A glutamate on a surface loop of the target, an antibiotic biosynthesis monooxygenase from Natrialbaceae, sits where the heavy and light chains of an antibody Fv meet. Nearby lie a helix bearing basic side chains and strands bearing valines. All structures and binding outcomes here are computed predictions, and none comes from an assay.

Target sequence: MIIISGKVYVDTKVRDEWVAQHQEMVARARKQPGCLDLVIAADPLEENRYNIYEAWESEEHLDEWRKVANPPESQFDPERVEVQKYQVSESGPPL

Starting Fv: VH: EVKLVESGGGLVKLGGSLKLSCAASGFIFSVYGMSWVRQTPEKRLELVAAISHDGDKKYYPDTVKGLFTISRDNAKNTLYLQMSRLKSEDTALYYCTRALGMFTSPAEFKYWGQGTSVTVSS VL: DIVLTQSTSSLSASLGDRVTITCRASQDISNFLSWYQQRPDGTVKLLIYYASNLLSGVPSRFSGSGSGTDYSLTITNLEQEDIATYFCQQYDDLPNATFGGGTKLEIK

In silico complex, binder last:
């Protein structure tokens, strides 16, 4: 199981519209083989930040998605990106 | 402003080697996939190599597989193309390109440099 | 390999005209098709991705259409700055992404 998780910093003026532009891509991702979840959401505390979460059954499933993701085009580049891939060694109930 | 500046082109003999560089600025280099695209004297465009944002995955069309090596140095914001056993058909203008989106496979080429010219002579 | 055919290598048109440039793929490429503009000075710009998605900053007189094997780029109200060569490119079969042969547009 692979997790992609982190935060992206952008201009406050563009954050909400940019997040909203991903709705179609997120819907397609959640229908992909091996997608456990995908979320792109505005941060509730920092107005210049949005959060990324993806969970995939395998790296192969993630790689196949990245070929067909077709993300929305952006006229801006992010100011800071703190996103990582995690190899999950164990998973189970939270408690 | 996104800038891509290629260098390292020139005149080289058949069977020789050449290393191209692309200096990137104006964006976070380490989160975008990068590619080399060449334009032949007949004006045809051809993908030569592509590399993922972290350098973990490298892509070569069958025409250059085993002859060219793409690499990147994210600390120096630089993309490279090592070319070996050069043939006359490798004569072209070589463009550095950046992918459309963060963390995606480099398939759409949003930004292009000015190109660096490679001439392979007998 | 997926072959892209741009049947017209050169077009001549007048200012204000509407032109359509075609691109045919040797197999279904599922709208994984981009259009590029190369100006006479050699500068290259991505115009359209995923067959019909117009990049920001590209004039709305440019549009892409098609599906399956048949795709087109339409330019309305031609302007002097539209003098360029236009290339289609498929990315359905990475790493074997391929380009069409190009269509050179000239304005009379």
């Amino acid at each position: 199981m692979i997790i992609i998780s982190g935060k992206v910093y952008v201009d406050t003026k563009v954050r909400d519209e940019w997040v909203a532009q991903h709705q179609e891509m997120v819907a397609r991702a959640r229908k992909q083989p091996g997608c456990l979840d995908l979320v792109i959401a505005a941060d509730p505390l920092e107005e210049n930040r949005y959060n990324i979460y993806e969970a995939w059954e395998s790296e192969e499933h993630l790689d196949e998605w990245r070929k067909v993701a077709n993300p929305p085009e952006s006229q801006f580049d992010p100011e800071r990106v703190e996103v990582q891939k995690y190899q999950v060694s164990e998973s189970g109930p939270p408690l | 402003e996104v800038k891509l500046v290629e260098s390292g082109g020139g005149l080289v003999k058949l069977g020789g080697s050449l290393k191209l560089s692309c200096a990137a600025s104006g964006f976070i280099f380490s989160v975008y996939g990068m590619s080399w695209v060449r334009q032949t004297p007949e004006k045809r465009l051809e993908l030569v190599a592509a590399i993922s944002h972290d350098g973990d995955k490298k892509y070569y069309p069958d025409t250059v597989k085993g002859l060219f090596t793409i690499s990147r140095d994210n600390a120096k914001n630089t993309l490279y193309l090592q070319m070996s056993r050069l043939k006359s058909e490798d004569t072209a203008l070589y463009y550095c390109t950046r992918a459309l989106g963060m963390f995606t496979s480099p398939a759409e080429f949003k930004y292009w440099g000015q190109g660096t010219s490679v001439t392979v002579s007998s | 390999d997926i072959v892209l055919t741009q049947s017209t290598s050169s077009l001549s048109a007048s200012l204000g005209d509407r032109v359509t440039i075609t691109c045919r793929a040797s197999q279904d490429i599922s709208n994984f098709l981009s259009w590029y503009q190369q100006r006479p000075d050699g500068t290259v710009k991505l115009l359209i991705y995923y067959a019909s998605n117009l990049l920001s900053g590209v004039p709305s007189r440019f549009s892409g259409s098609g599906s399956g094997t048949d795709y087109s780029l339409t330019i309305t109200n031609l302007e002097q700055e539209d003098i360029a060569t236009y290339f289609c490119q498929q990315y359905d079969d990475l790493p074997n992404a391929t380009f069409g042969g190009g269509t050179k547009l000239e304005i009379k």

Numbering is sequential along each chain. Binder residues are marked heavy or light, and all others belong to the target. Each mutant is made from, and compared with, the template, meaning the best design so far.

What does heavy Phe103→Val do, where the CDR-H3 phenylalanine rests on Val81 and Val83 and its backbone hydrogen-bonds to Arg66? Predicted affinity decreases sharply, and the mutant cannot be placed reliably on the target. Valine is probably too short to cover this hydrophobic patch.

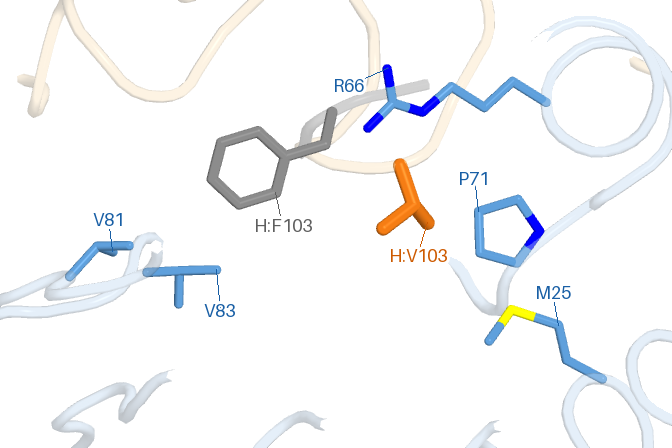
Heavy Phe103→Val is shown with the old side chain gray, the new one orange, and target residues, including Arg66, Val81 and Val83, blue. Only one of the repeated predictions is pictured each time, with dashes for its possible hydrogen bonds; the text follows the consensus of the predictions, so the two can differ.

Heavy Ser105 in CDR-H3 shares a backbone hydrogen bond with Arg66 and lies against Lys67. How does heavy Ser105→Thr fare? The modelled interaction is about as strong as before, so serine stays. Threonine only grazes both residues, suggesting that these contacts contribute little.

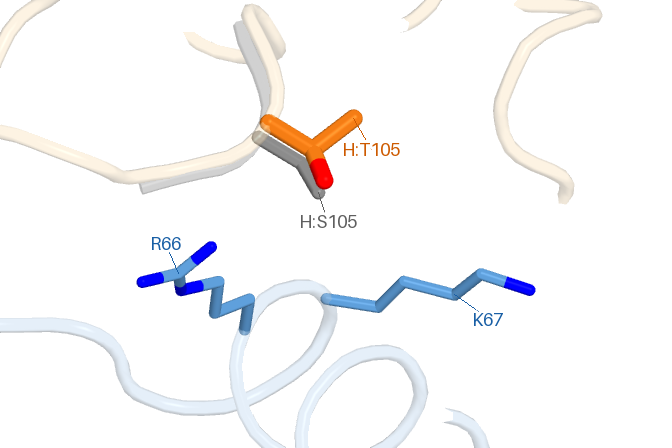
Heavy Ser105→Thr appears beside Arg66 and Lys67.

What follows from light Leu55→Tyr, at a CDR-L2 position that leans on Glu73? The mutant is predicted to bind far more weakly and has no dependable placement. The larger ring may be hard to accommodate beside the target loop.

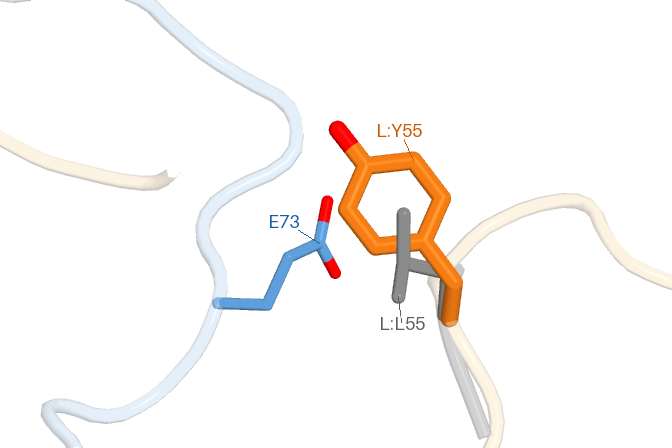
Light Leu55→Tyr is laid onto the template's pose, next to Glu73.

Heavy Tyr32 in CDR-H1 hydrogen-bonds to Asp77. What happens with heavy Tyr32→Asn? It underperforms in silico. Asparagine makes no lasting contact, probably for lack of reach. Elsewhere, heavy Met102 trades Pro78 for Val81, and heavy Ser105 loses its backbone bond to Arg66.

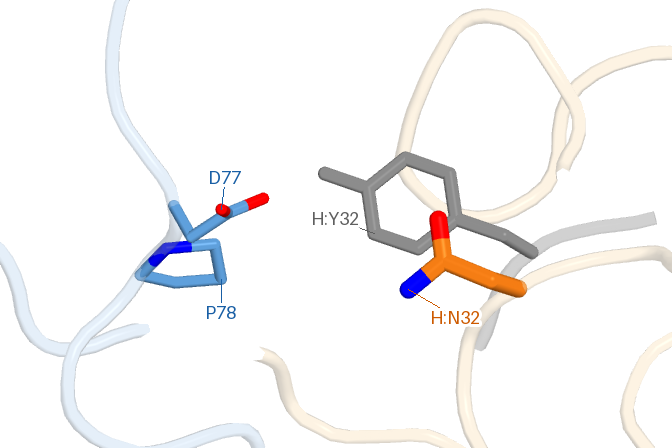
Heavy Tyr32→Asn is drawn with Asp77 and Pro78.

How does light Phe32→Trp affect a CDR-L1 position that sits against Val68? Predicted affinity hardly moves, and the edit is not kept. Tryptophan touches Asn70 as well as Val68, while the backbone bond from heavy Ser105 to Arg66 disappears, so gain and loss may cancel.

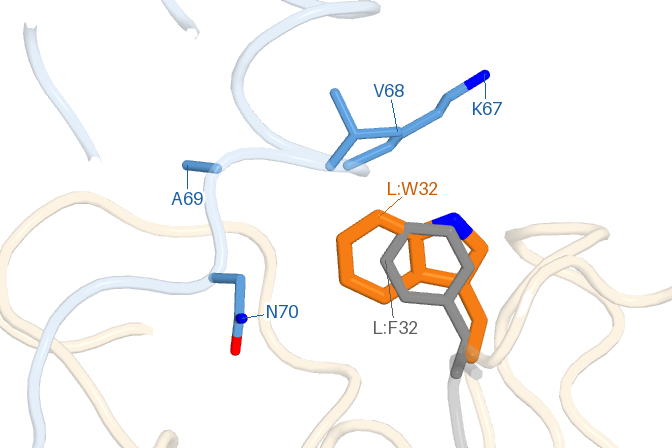
Light Phe32→Trp is shown near Lys67, Val68 and Asn70.

Light Asp92 in CDR-L3 has no stable contact with the target. What comes of light Asp92→Tyr? The mutant performs about like the template in silico and is set aside. Tyrosine finds no partner either, which likely accounts for the indifference.

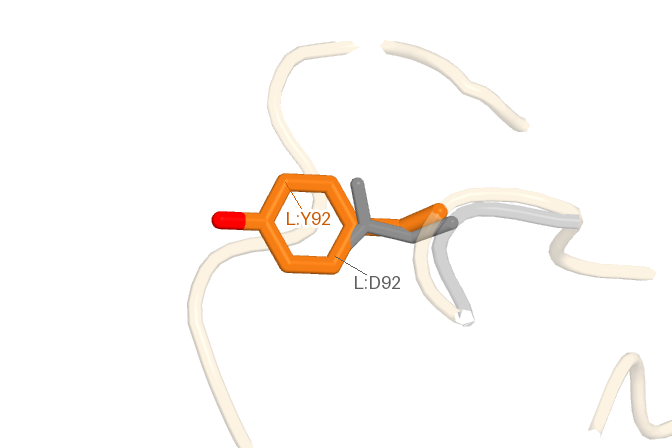
Light Asp92→Tyr has no target residue close enough to be drawn.

What is the effect of heavy His53→Glu, where the CDR-H2 histidine only brushes Arg66? The modelled interaction gets stronger, and this mutant becomes the template. Glutamate forms a salt bridge with Arg66, and heavy Met102 gains contact with Val81. Giving the arginine an oppositely charged partner is the likely benefit.

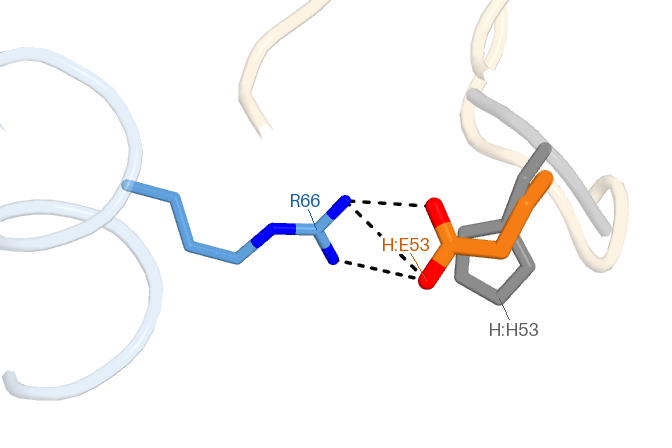
Heavy His53→Glu appears with Arg66.

In this template, heavy Ser105 merely skims Arg66 and Lys67. What does heavy Ser105→Thr do here? Predicted affinity is essentially unchanged, and serine remains. Threonine makes the backbone bond with Arg66 and presses on Lys67, but heavy Met102 leaves Val8 and Val81, perhaps offsetting the gain.

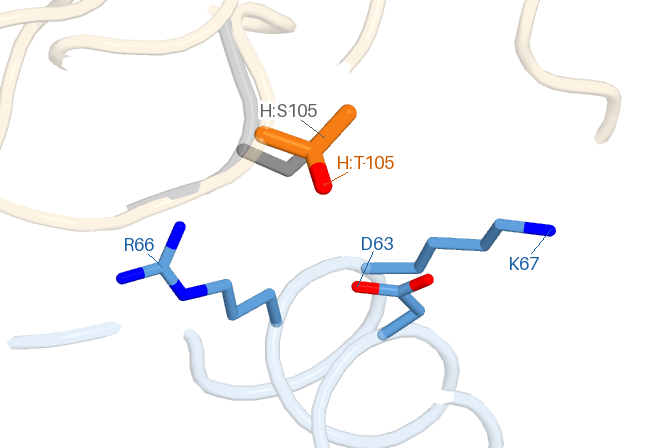
Heavy Ser105→Thr is drawn with Asp63, Arg66 and Lys67.

How do light Leu55→Tyr, light Ser56→Gly and light Leu94→Lys fare together? Beforehand, light Leu55 rests on Glu73, light Ser56 hydrogen-bonds to Glu73 and touches Gln75, and light Leu94 in CDR-L3 grazes Lys67. The combination is predicted to bind more weakly. Tyrosine still meets Glu73, glycine keeps only the backbone bond to it, and lysine lies along Lys67 and bonds to its backbone. Heavy Leu100 loses its packing on Glu73, and heavy Lys110 its salt bridge there. A looser hold on Glu73 may be responsible, though no single edit can be blamed.

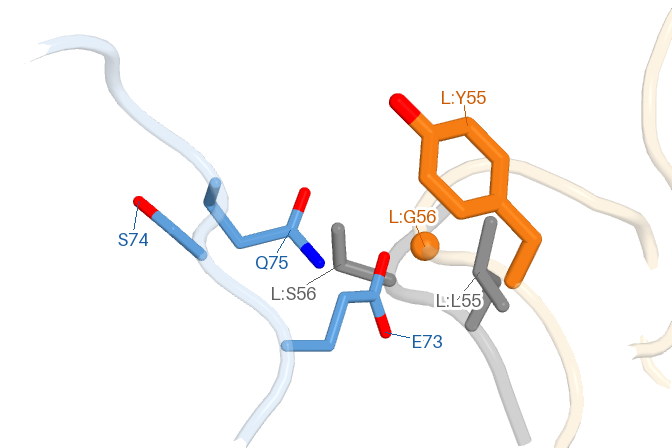
Light Leu55→Tyr and Ser56→Gly are shown beside Glu73, Ser74 and Gln75.

Heavy Leu100 in CDR-H3 also lies against Glu73. What results from heavy Leu100→Asn? Predicted affinity decreases. Asparagine scarcely reaches the glutamate, whose nonpolar stem is probably better covered by leucine.

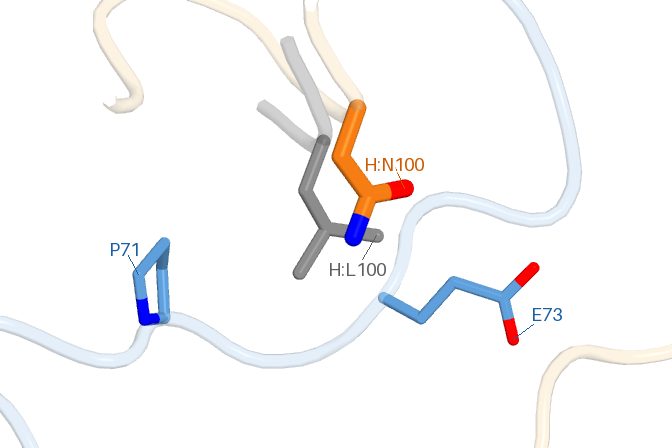
Heavy Leu100→Asn appears near Pro71 and Glu73.

What about light Leu55→Ala, which puts a small side chain where leucine meets Glu73? The modelled interaction gets weaker. Alanine hardly touches Glu73, light Tyr49 and heavy Lys110 lose their hydrogen bonds to the target loop's backbone, and light Ser56 leaves Gln75, although light Phe32 picks up Lys67. Since tyrosine also does poorly here, leucine's size and shape seem to suit the space.

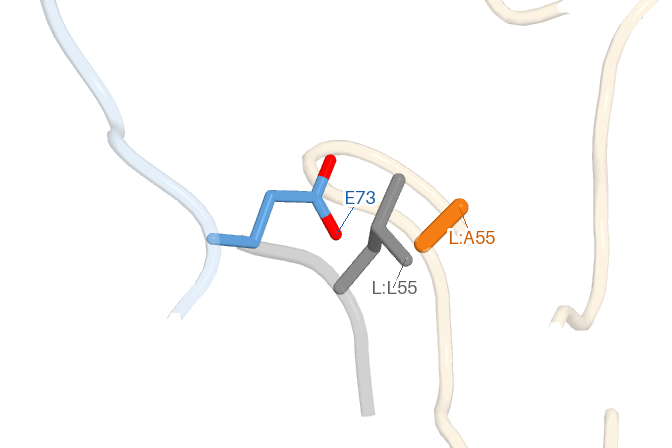
Light Leu55→Ala is drawn with Glu73.

Light Leu94 makes only glancing contact with Lys67. How does light Leu94→Glu turn out? This mutant underperforms the template in silico. Glutamate settles against Lys67 without forming a salt bridge. The contacts do not explain the decline.

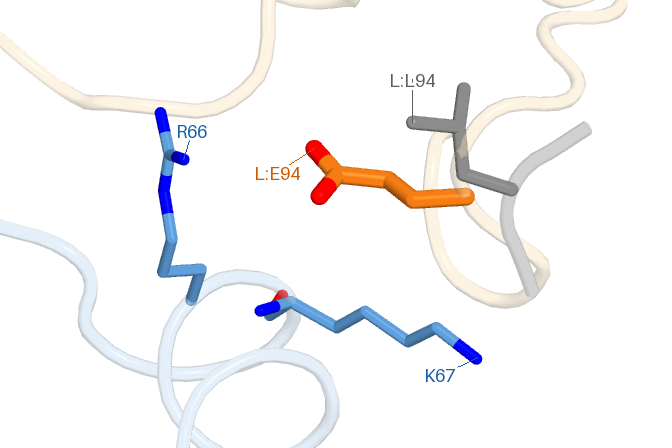
Light Leu94→Glu is shown with Arg66 and Lys67.

What does heavy Glu108→Tyr do at a CDR-H3 position with no lasting target contact? Predicted binding stays about level, so the template stands. The ring brushes Asn70 and Pro71, apparently too lightly to matter.

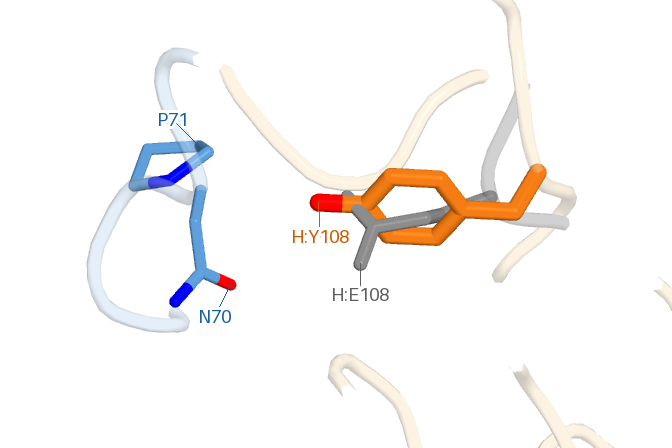
Heavy Glu108→Tyr appears beside Asn70 and Pro71.

Heavy Arg98, at the base of CDR-H3, forms a salt bridge with Asp77. What follows heavy Arg98→Tyr? Predicted affinity decreases steeply. Tyrosine has no stable target partner, and heavy Met102 loses Val81. The cause could be the missing charge pair, a disturbance of the CDR loop by the ring, or both.

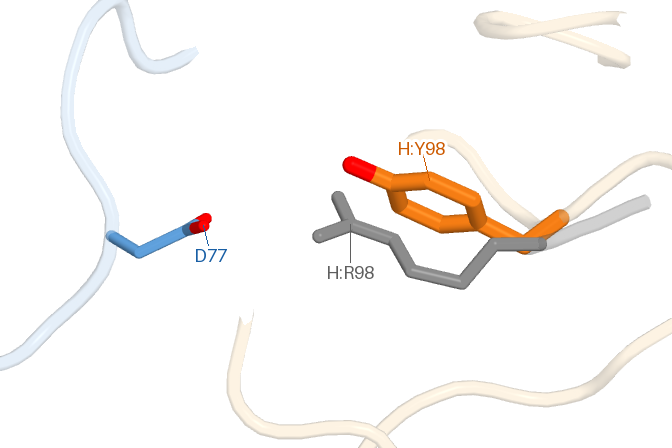
Heavy Arg98→Tyr is drawn with Asp77.

What happens when heavy Ser105→Thr, heavy Ala107→Phe and light Tyr91→His are combined? The serine skims Arg66 and Lys67, while the CDR-H3 alanine and CDR-L3 tyrosine make no consistent target contact. The mutant outperforms the template in silico and replaces it. Threonine rests on Arg66, and the other new residues still lack steady target partners. Threonine alone is neutral, so the gain seems to need at least one companion edit, perhaps through a change in loop shape.

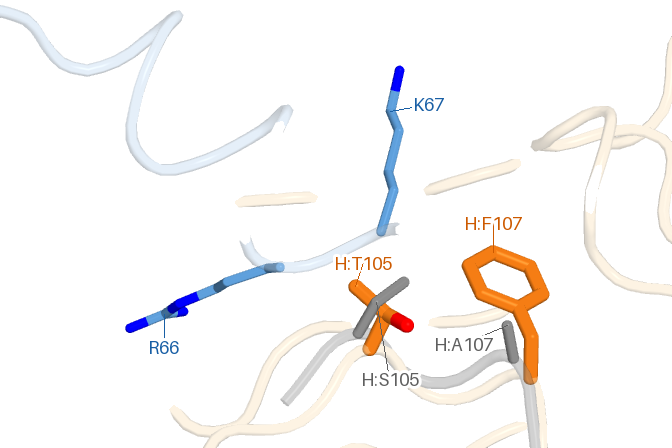
Heavy Ser105→Thr and Ala107→Phe are shown with Arg66 and Lys67.

Light Phe32 still sits against Val68. How does light Phe32→Leu fare? It is predicted to bind more tightly and becomes the template. Leucine contacts both Lys67 and Val68, heavy Asp54 and heavy Asp56 gain salt bridges to Lys85, and light Tyr49 bonds to the backbone of Pro71. Meanwhile, heavy Tyr32 and heavy Arg98 release Asp77, and heavy Lys57 releases Glu59. The smaller side chain may let the Fv settle in a way that neither aromatic ring allows.

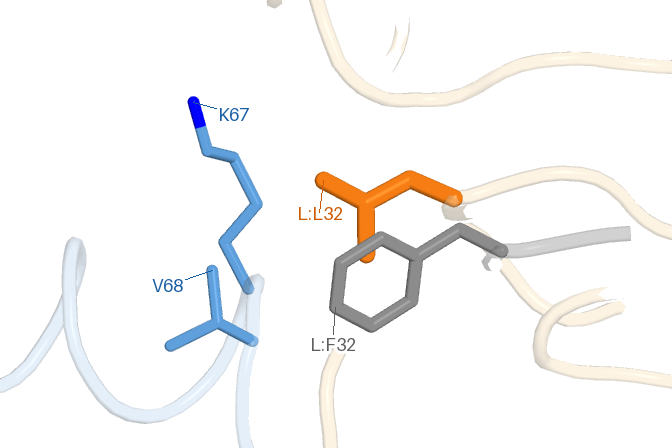
Light Phe32→Leu appears with Lys67 and Val68.

This mutant is the best design overall and is predicted to bind far more tightly than the starting Fv. It carries heavy His53→Glu, Ser105→Thr and Ala107→Phe, with light Phe32→Leu and Tyr91→His.

Final Fv: VH: EVKLVESGGGLVKLGGSLKLSCAASGFIFSVYGMSWVRQTPEKRLELVAAISEDGDKKYYPDTVKGLFTISRDNAKNTLYLQMSRLKSEDTALYYCTRALGMFTTPFEFKYWGQGTSVTVSS VL: DIVLTQSTSSLSASLGDRVTITCRASQDISNLLSWYQQRPDGTVKLLIYYASNLLSGVPSRFSGSGSGTDYSLTITNLEQEDIATYFCQQHDDLPNATFGGGTKLEIK

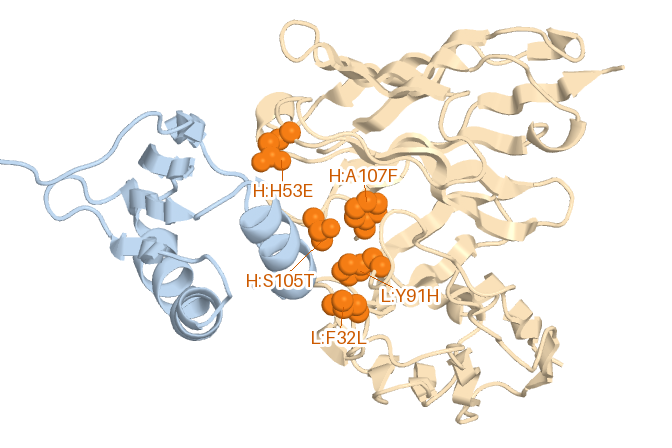
The whole final complex is shown with the target pale blue, the binder pale orange, and side chains that differ from the start as orange spheres.

Against this target, the predictions favor a binder that encloses Glu73, with leucines at light 55 and heavy 100, hydrogen bonds from light Tyr49 and light Ser56, and a positive charge at heavy 110. Heavy Leu100 is preferred over asparagine, although its contact does not persist in the final complex. The valines on the target's strands call for large hydrophobic side chains, supplied by heavy Met102 and heavy Phe103.

The predictions also favor acidic partners for the target's basic residues: heavy Glu53 for Arg66 and, judging from the final contacts, heavy Asp54 and heavy Asp56 for Lys85 and light Asp92 for Lys67. Beside Val68, light 32 does best with a medium-sized aliphatic side chain. Heavy Tyr32 and heavy Arg98 are worth keeping, even though their bonds to Asp77 appear dispensable. The changes to avoid, by these predictions, are shrinking heavy Phe103, making light Leu55 much smaller or aromatic, and placing glutamate at light 94, where a nearby lysine is not enough to make an acid useful.